# Binder Review: Covering the Trp78 Helix and Its Neighbouring Strand

The surface covered here is a shallow patch where a greasy, exposed helix lies beside the edge of a strand. It belongs to a bacterial molybdopterin-guanine dinucleotide biosynthesis protein A, an enzyme that helps build the molybdenum cofactor. The binder is a minibinder of 76 residues. Everything below, structures and outcomes alike, is computed by a prediction model rather than measured, and real binding may differ.

Target sequence: MENRRTSVGQFDMIPQSLPKLHRSEFTLGILAGGSGIRAGQRDKGLMVANGRTLLQRSLEAYGTGFNEVITCCRDNAWFYSQFSNRVLCDVKSGQGPLQGLSALLSATETTYLAVLPCDQYSLSPNWFEQLSSALSPTVKGVFAVDEGRHTPCCVLHRDAQLQINTLLKQSKRSLMALLDCDGLELMTVPGAGMDIDHTQTLQSNFQSPEP

Starting binder sequence: MILDFRFSKRLREALRELSEKNPDIVNFKKGFYLDPEEKKLYYYDPDEGEIYSLSSDSEEDEDEEKLIKVLEKKAS

Folding the sequences together gives this model.
């Protein structure tokens, strides 16, 4: 009798996290060619050292074990085809990272999507496990931050597209707009803010490809 | 407008092997094109004077198979 009438608040303490998710349940999305494409600015994942690109090295280190790979880019589709089951070419410029996330979510055939920028350089080896552990019935997306730097490194349930599309309809295109969305969370992931632009040692070892 | 291109495992492996054996094409700039009007990716083979394509809509199986074979040959 008491258990039926005095269980106040105990249901609020029931864990609402999902079962542990594995990389094989996720599509990996590569987000390339952000809103900063201008003359002279290029996809930094194409930078080469010793015959191998930054993107190749990053995918080998951080991008293995996923169901499939989809890249969203504005240029270089043939380059991304080496690593991607599908390549989404957004032929309009200036659309921003939220448009790329929406395109990836529309294309993915899995319930979950994990996203890395094409120029990801240094990342915690367990970045996926850290981010995916925070997904729940109420948390549809978890985005990495590192020392105040916001990146498209994230894990998403496909339902996150509703919130992202709402932001796009409001003409919000930057990752900063995600701060105002219920059910989209931030998590500190060591290294997520580290890319080749923020790492002088690697810039000396990599060069932009010839036009 | 967002174009959607699909790449089979064989095609991806052929492209990867080609780039690994030919440093001049690691970024696929020369001979590899996108035509947004036709919604196609093109490969121009300068040695044979042939053009191959992939469509962004429903697959064209024969075009992809021919492209894979020529890329595998060039990578060998």
């Amino acid at each position: 009798m008491e258990n039926r009438r005095t269980s106040v608040g105990q249901f609020d303490m029931i864990p609402q996290s999902l079962p542990k998710l594995h990389r094989s349940e996720f599509t990996l999305g590569i987000l390339a060619g952000g809103s900063g494409i201008r003359a002279g600015q290029r996809d930094k994942g194409l930078m080469v050292a010793n015959g191998r690109t930054l993107l190749q090295r990053s995918l080998e280190a951080y991008g293995t074990g996923f169901n499939e790979v989809i890249t969203c880019c504005r240029d270089n589709a043939w380059f991304y085809s080496q690593f991607s089951n599908r390549v989404l070419c957004d032929v309009k410029s200036g659309q921003g990272p939220l448009q790329g996330l929406s395109a990836l979510l529309s294309a993915t055939e899995t319930t979950y999507l994990a996203v890395l920028p094409c120029d990801q350089y240094s990342l915690s080896p367990n970045w996926f496990e850290q981010l995916s552990s925070a997904l729940s019935p109420t948390v549809k997306g978890v985005f990495a931050v590192d020392e105040g730097r916001h990146t498209p490194c994230c894990v998403l349930h496909r339902d996150a597209q509703l919130q992202i599309n709402t932001l796009l309809k409001q003409s919000k295109r930057s990752l900063m707009a995600l701060l105002d969305c219920d059910g989209l969370e931030l998590m500190t992931v060591p290294g997520a803010g580290m890319d080749i632009d923020h790492t002088q040692t690697l810039q000396s070892n990599f060069q932009s490809p010839e036009p | 407008m967002i174009l959607d291109f699909r790449f089979s495992k064989r095609l991806r492996e052929a492209l990867r092997e080609l780039s690994e054996k030919n440093p001049d094409i690691v970024n696929f700039k020369k001979g590899f094109y996108l035509d947004p009007e036709e919604k196609k990716l093109y490969y121009y083979d300068p040695d044979e004077g042939e053009i191959y394509s992939l469509s962004s809509d429903s697959e064209e199986d024969e075009d992809e198979e021919k492209l894979i074979k020529v890329l595998e040959k060039k990578a060998s």

On the target, the helix offers Trp78, Phe79, Ser81, Gln82 and Phe83, and the strand runs from Arg86 to Asp90. Val91 continues from the strand, and Pro209 lies on a separate loop near the chain's end.

The starting binder meets this patch in two ways. Its first strand, residues 2 to 6, runs along the target's strand, with backbone hydrogen bonds from Leu3 to Cys89 and from Phe5 to Val87. Its first helix, middle strands and a loop around Phe28 gather over the target's Trp78, mostly through hydrophobic side chains. This design is the first lead, and each trial is compared with the lead of its moment.

## Trial 1: L15H + K29R

Following L15H + K29R, this binder is predicted to bind the target far less tightly, so the current lead stays. In the lead, Leu15 on the binder's first helix rests against the target's Trp78, while Lys29, in a loop, only grazes Asp75, Asn76 and Glu210. With both mutations the model no longer settles on a way to dock the binder. Histidine is more polar than leucine and probably suits the Trp78 contact less well, but the pair is not separated here.

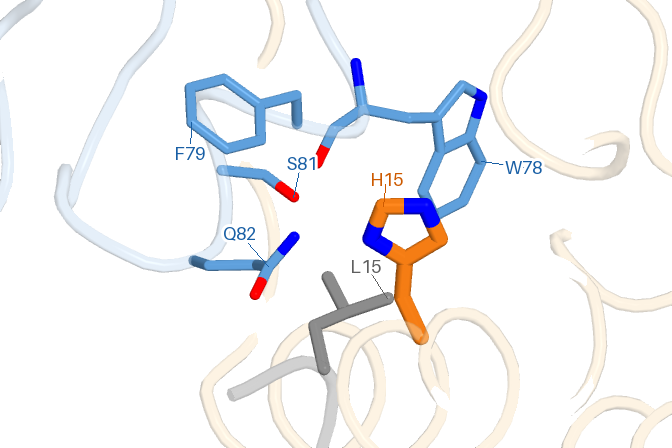
L15H, with the target's Trp78, Phe79, Ser81 and Gln82; the old side chain is gray, the new one orange and the target's residues blue. Dashes in these pictures mark polar contacts in a single prediction; the text goes by what most predictions agree on, which may be fewer bonds.

## Trial 2: N27S

If the binder is given N27S, it will likely bind the target no differently, and the lead is kept as it was. Asn27 sits in a binder loop and touches the target's Pro209. Ser27 keeps that contact. Both side chains are small and polar, which may be why the exchange matters so little at this edge of the interface.

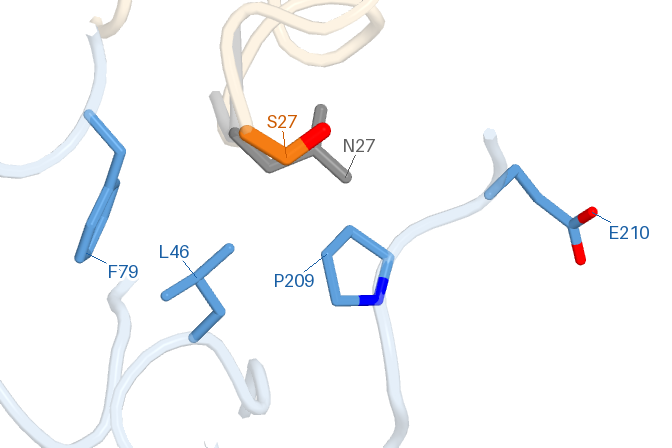
N27S, with the target's Leu46, Phe79, Pro209 and Glu210.

## Trial 3: D4T + F5A

D4T + F5A makes predicted binding much weaker, and neither mutation is carried forward. Both residues lie on the binder's first strand. Asp4 forms a salt bridge with the target's Arg86 and touches Leu88; Phe5 bonds through its backbone to Val87 and covers Cys89 with its ring. In the variant, no dependable docking remains. Threonine has no charge to offer Arg86, and alanine is far smaller than phenylalanine. Either loss could contribute, and the trial cannot apportion them.

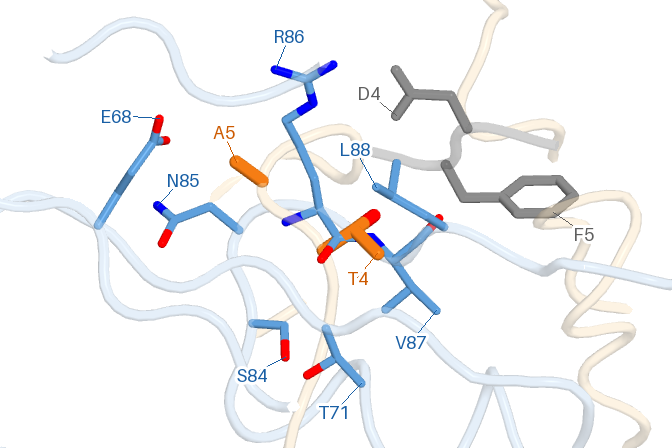
F5A + D4T, laid onto the earlier design's pose, with the target's Glu68, Thr71, Ser84, Asn85, Arg86, Val87 and Leu88.

## Trial 4: E38V

Binding to the target is what is examined for the E38V variant, and the predicted result is a loss relative to the current lead, which therefore stands. Glu38 is in a binder loop and has no steady contact with the target, nor does Val38. The one recorded change is elsewhere: the binder's Leu54 lets go of the target's Trp78. How a mutation at position 38 leads to that is not something the contacts explain.

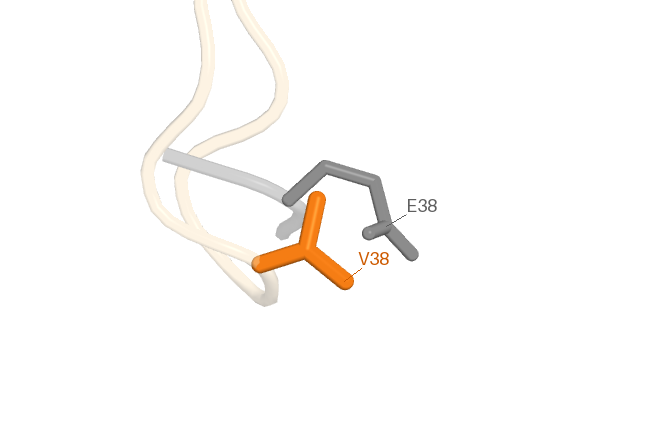
E38V, with no target residue close enough to be drawn.

## Trial 5: L54T

L54T has a clear expected consequence for complex formation with the target: a large loss. The lead keeps its leucine. Leu54 is on the binder's fourth strand, where it touches the target's Trp78. With Thr54, the model cannot place the binder reliably against the target. Threonine is smaller and more polar than leucine, so it is probably a poorer partner for the hydrophobic surroundings of this position.

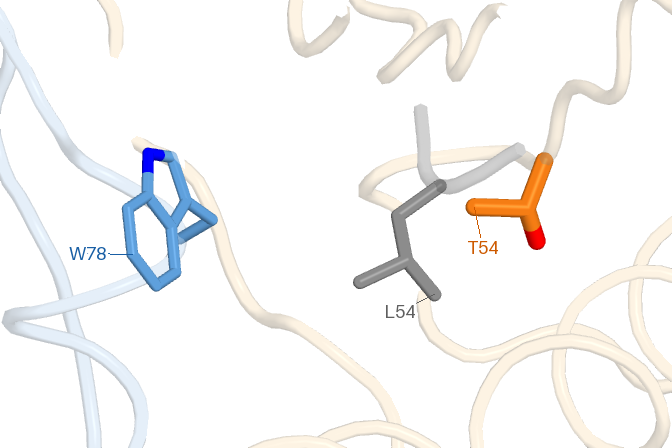
L54T, with the target's Trp78.

## Trial 6: F28V + L41A

There is reason to expect that F28V + L41A makes binding to the target much weaker, and the lead does not change. Phe28, in a binder loop, spreads over the target's Trp78, Phe79 and Gln82. Leu41, on the third strand, rests on Ala77 and Trp78. Both mutations shrink a hydrophobic side chain facing the same helix, and the predicted docking falls apart. Lost hydrophobic surface is the likely reason, though the share of each mutation is unknown.

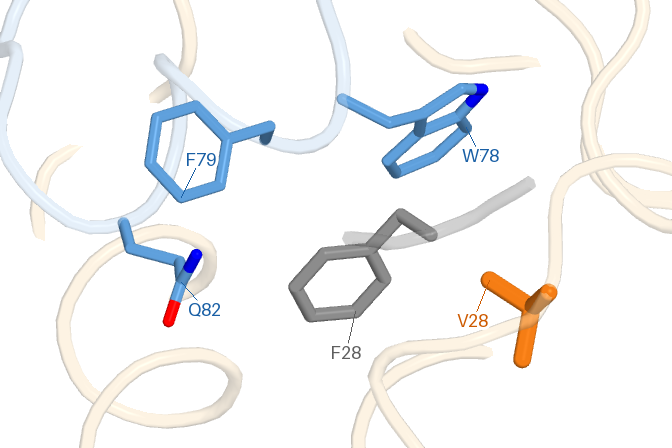
F28V, laid onto the earlier design's pose, with the target's Trp78, Phe79 and Gln82.

## Trial 7: L3F

Following L3F, this binder is predicted to bind the target far less tightly, and Leu3 remains in the lead. Leu3 is on the binder's first strand, tied by its backbone to the backbone of the target's Cys89. Phenylalanine could in principle make the same backbone bond, yet the model finds no trustworthy placement for the variant. The larger aromatic side chain may simply not fit beside the target's strand.

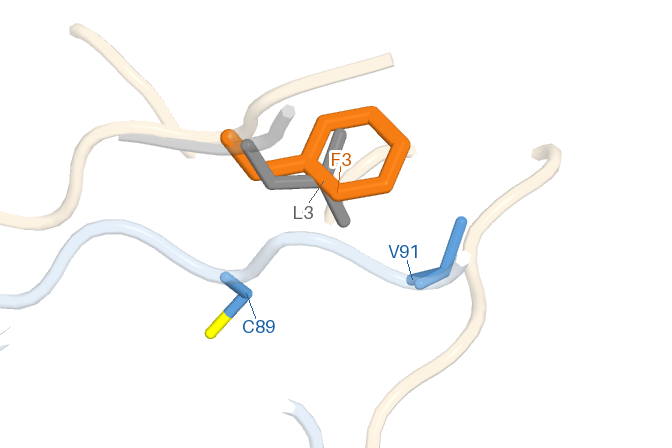
L3F, with the target's Cys89 and Val91.

## Trial 8: R12K + K29Y

If the binder is given R12K + K29Y, it will likely bind the target worse, so the lead is retained. On the binder's first helix, Arg12 touches the target's Asn85, whereas Lys12 touches Ser81 instead. In the loop, Lys29 only brushes the target, but Tyr29 reaches Trp78 and Phe79 and adds a hydrogen bond to Gln82. On paper the interface grows. The contacts therefore do not explain the predicted loss, and they are a reminder that more contacts need not mean a better binder.

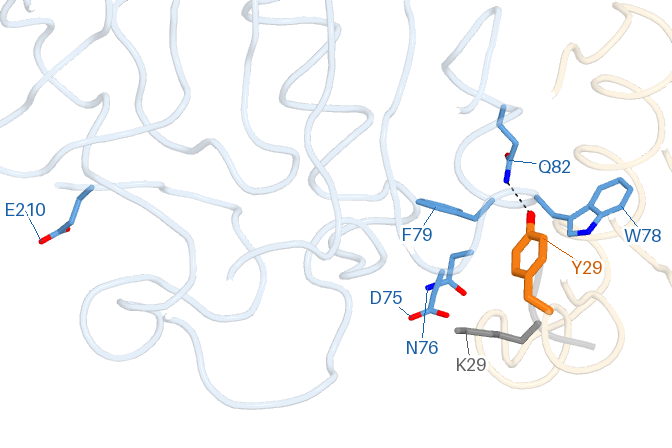
K29Y, with the target's Asp75, Asn76, Trp78, Phe79, Gln82 and Glu210.

## Trial 9: L41M

L41M makes predicted binding weaker, and the lead holds on to Leu41. On the binder's third strand, Met41 still touches the target's Ala77 and Trp78, just as leucine does. The differences appear elsewhere: the binder's Ser19 loses its hydrogen bond to Gln82, and Leu34 loses Cys89. Methionine is also hydrophobic, but its longer, more flexible side chain may fill the space less neatly and unsettle its neighbours.

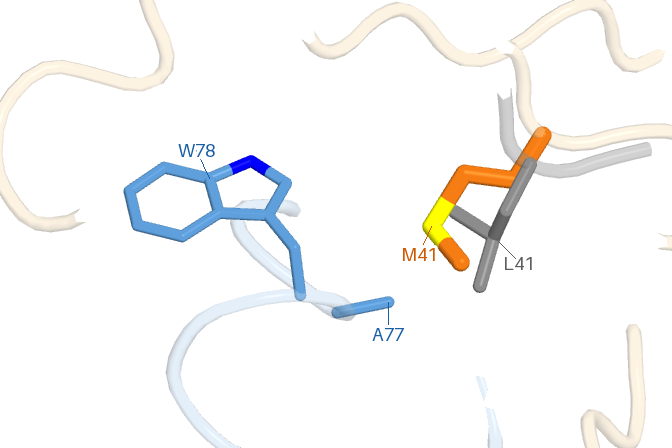
L41M, with the target's Ala77 and Trp78.

## Trial 10: R16P

Binding to the target is examined for the R16P variant, and the predicted result is a large loss relative to the current lead, which is unchanged. Arg16 lies within the binder's first helix and rests against the target's Gln82. With Pro16, the model no longer arrives at a consistent complex. Proline disrupts helices, so the likely damage is to the helix that carries several contact residues, and not only to the Gln82 contact.

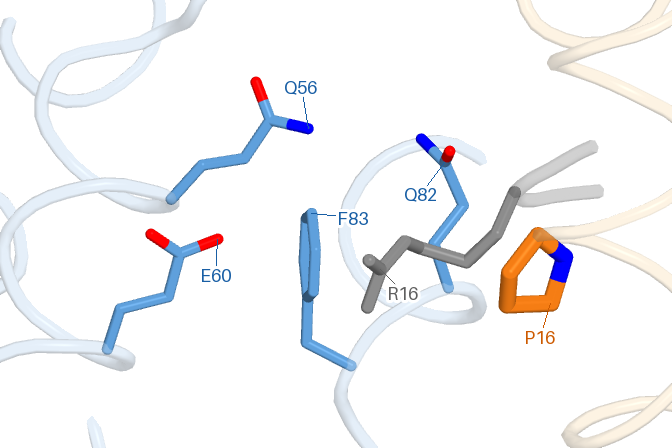
R16P, with the target's Gln56, Glu60, Gln82 and Phe83.

## Trial 11: Y33K + L41G

Y33K + L41G has this expected consequence for complex formation with the target: a large loss. The lead carries on without either mutation. Tyr33, on the binder's second strand, makes a backbone hydrogen bond to the target's Trp78, and Leu41 covers Trp78 and Ala77. Lys33 and Gly41 have no steady contact, and the neighbouring Tyr42 loses its own backbone bond to Trp78. Glycine has no side chain to cover a tryptophan, a plausible part of the cause, but the two mutations cannot be told apart.

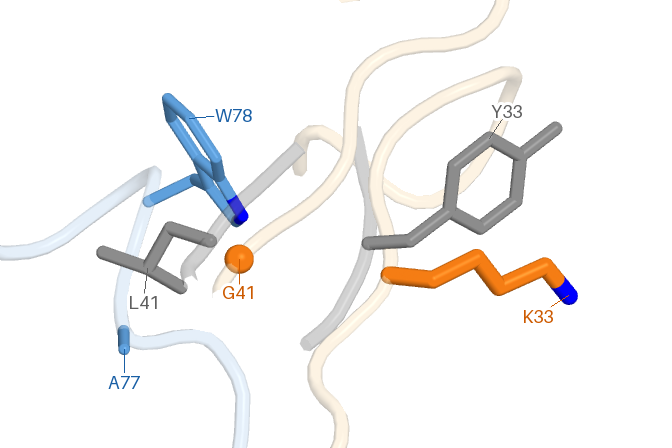
L41G + Y33K, with the target's Ala77 and Trp78.

## Trial 12: Y33E + Y42V

There is reason to expect that Y33E + Y42V makes binding to the target stronger, and the variant becomes the current lead. Tyr33 and Tyr42 sit on the binder's second and third strands, and each bonds through its backbone to the target's Trp78. Glu33 and Val42 keep those bonds, as a backbone can whatever side chain it carries. Since the listed contacts are the same before and after, they do not account for the gain, and the pair shares the credit.

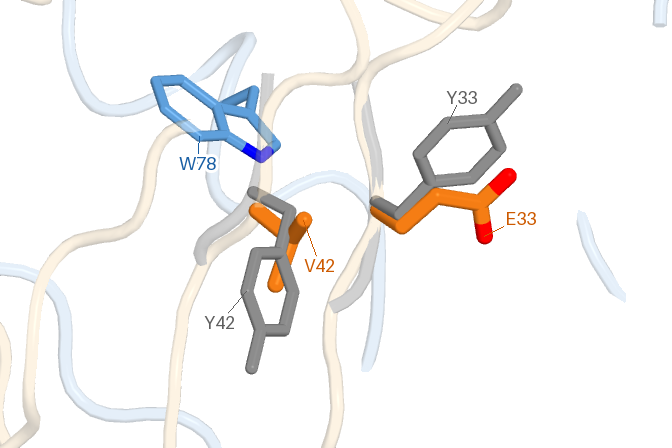
Y33E + Y42V, with the target's Trp78.

## Trial 13: L3W + F7Q

Following L3W + F7Q, this binder is predicted to bind the target far less tightly, and the lead from the previous trial stays. Leu3 holds the target's Cys89 through its backbone. Phe7, in the loop after the first strand, touches Ser81 and Val87 and makes a backbone-to-backbone bond with Asn85. With both mutations the docking is no longer dependable. Tryptophan is much bulkier than leucine, and glutamine swaps a hydrophobic side chain for a polar one; either may be at fault.

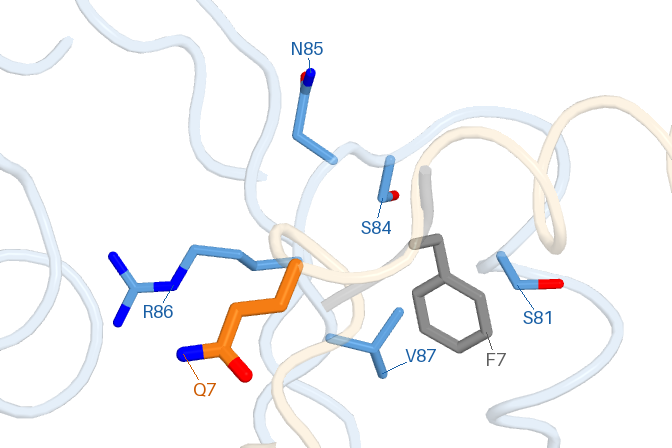
F7Q, laid onto the earlier design's pose, with the target's Ser81, Ser84, Asn85, Arg86 and Val87.

## Trial 14: F7I

If the binder is given F7I, it will likely bind the target better, and the mutation joins the lead. Ile7 keeps the backbone bond to the target's Asn85 and the contact with Ser81, but gives up Val87. Nearby, the binder's Leu15 gains Ser81 and Arg16 gains Phe83, while Arg12 loses Asn85, Leu41 loses Ala77 and Leu54 loses Trp78. Isoleucine stays hydrophobic but is smaller than phenylalanine, which may let the first helix sit more favourably.

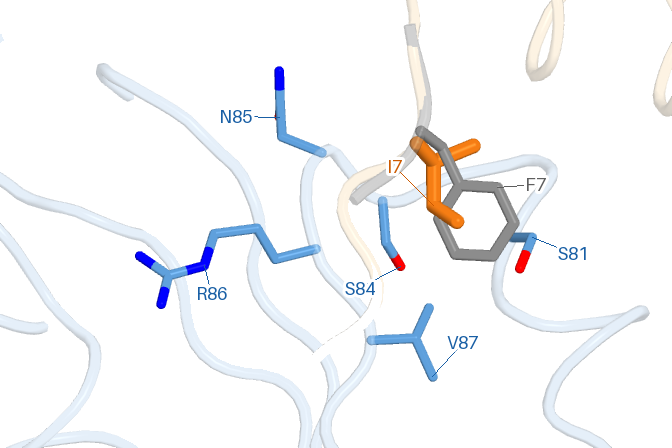
F7I, with the target's Ser81, Ser84, Asn85, Arg86 and Val87.

## Trial 15: I7F + F28V

I7F + F28V makes predicted binding much weaker, so Ile7 and Phe28 both stay in the lead. I7F restores the earlier phenylalanine, along with its contact to the target's Val87. Val28 loses all steady contact with the target, where Phe28 covers Trp78, Phe79 and Gln82. Some contacts appear, including a salt bridge from the binder's Lys29 to Asp75, but they do not compensate. Undoing F7I should cost something by itself; the size of this loss suggests that the smaller, non-aromatic valine costs more.

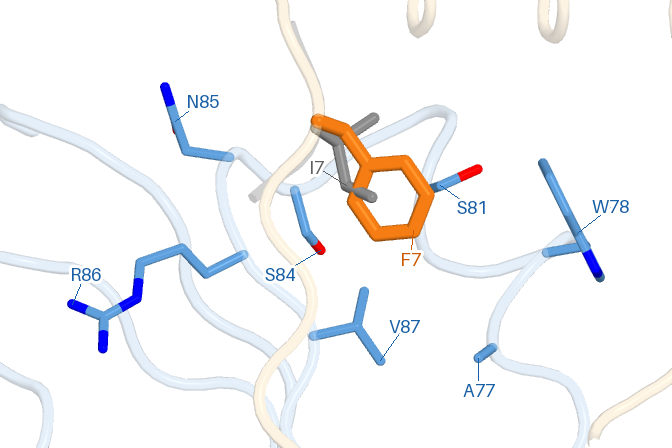
I7F, with the target's Ala77, Trp78, Ser81, Ser84, Asn85, Arg86 and Val87.

## Trial 16: V42A

Binding to the target is examined for the V42A variant, and the predicted result is parity with the current lead, which is left as it is. Val42, on the binder's third strand, makes a backbone hydrogen bond to the target's Trp78. Ala42 only grazes that residue, and the bond is no longer seen. Both side chains are small and hydrophobic, and this one contact seems to be dispensable in the present design.

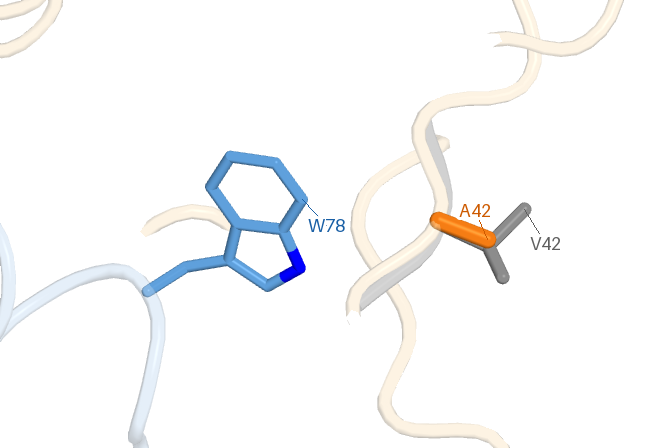
V42A, with the target's Trp78.

## The best design

The overall best is the lead from trial 14: the starting binder with Y33E, Y42V and F7I. It is predicted to bind far better than the start.

Final binder sequence: MILDFRISKRLREALRELSEKNPDIVNFKKGFELDPEEKKLVYYDPDEGEIYSLSSDSEEDEDEEKLIKVLEKKAS

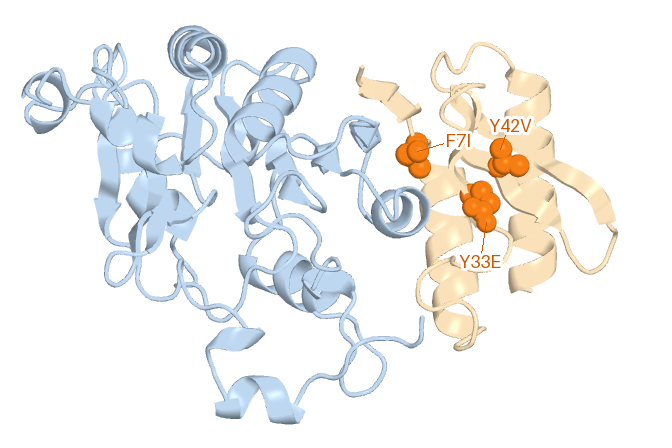
The whole final complex, target pale blue and binder pale orange, with the side chains that differ from the start as orange spheres.

## What this target wants from a binder

The predictions favor a binder that lines the target's strand with its own and covers Trp78 with hydrophobic side chains. On the first strand, Leu3 is best left alone: phenylalanine fails there by itself, and tryptophan fails in a pair. Asp4 and Phe5 offer charge to Arg86 and bulk to Cys89, though they were only changed together.

Over the helix, position 28 favors a large aromatic, since valine accompanies a large loss both times it appears. Position 41 favors leucine: methionine alone is weaker, and alanine and glycine fail in pairs. Leu54 also deserves keeping, although the best design manages without its direct contact to Trp78. Leu15 probably belongs with this group, but its only test was shared.

Position 7 favors a mid-sized hydrophobic residue, with isoleucine ahead of phenylalanine. Position 16 should stay free of proline. Glutamate at 33 with valine at 42 is a favorable pair whose benefit is unexplained, and alanine serves equally well at 42. Position 27 accepts asparagine or serine.

What to avoid is shrinking or adding polarity to the side chains around Trp78, enlarging Leu3, and trusting contact lists alone. E38V weakens predicted binding without touching the target, and R12K + K29Y does so while adding contacts.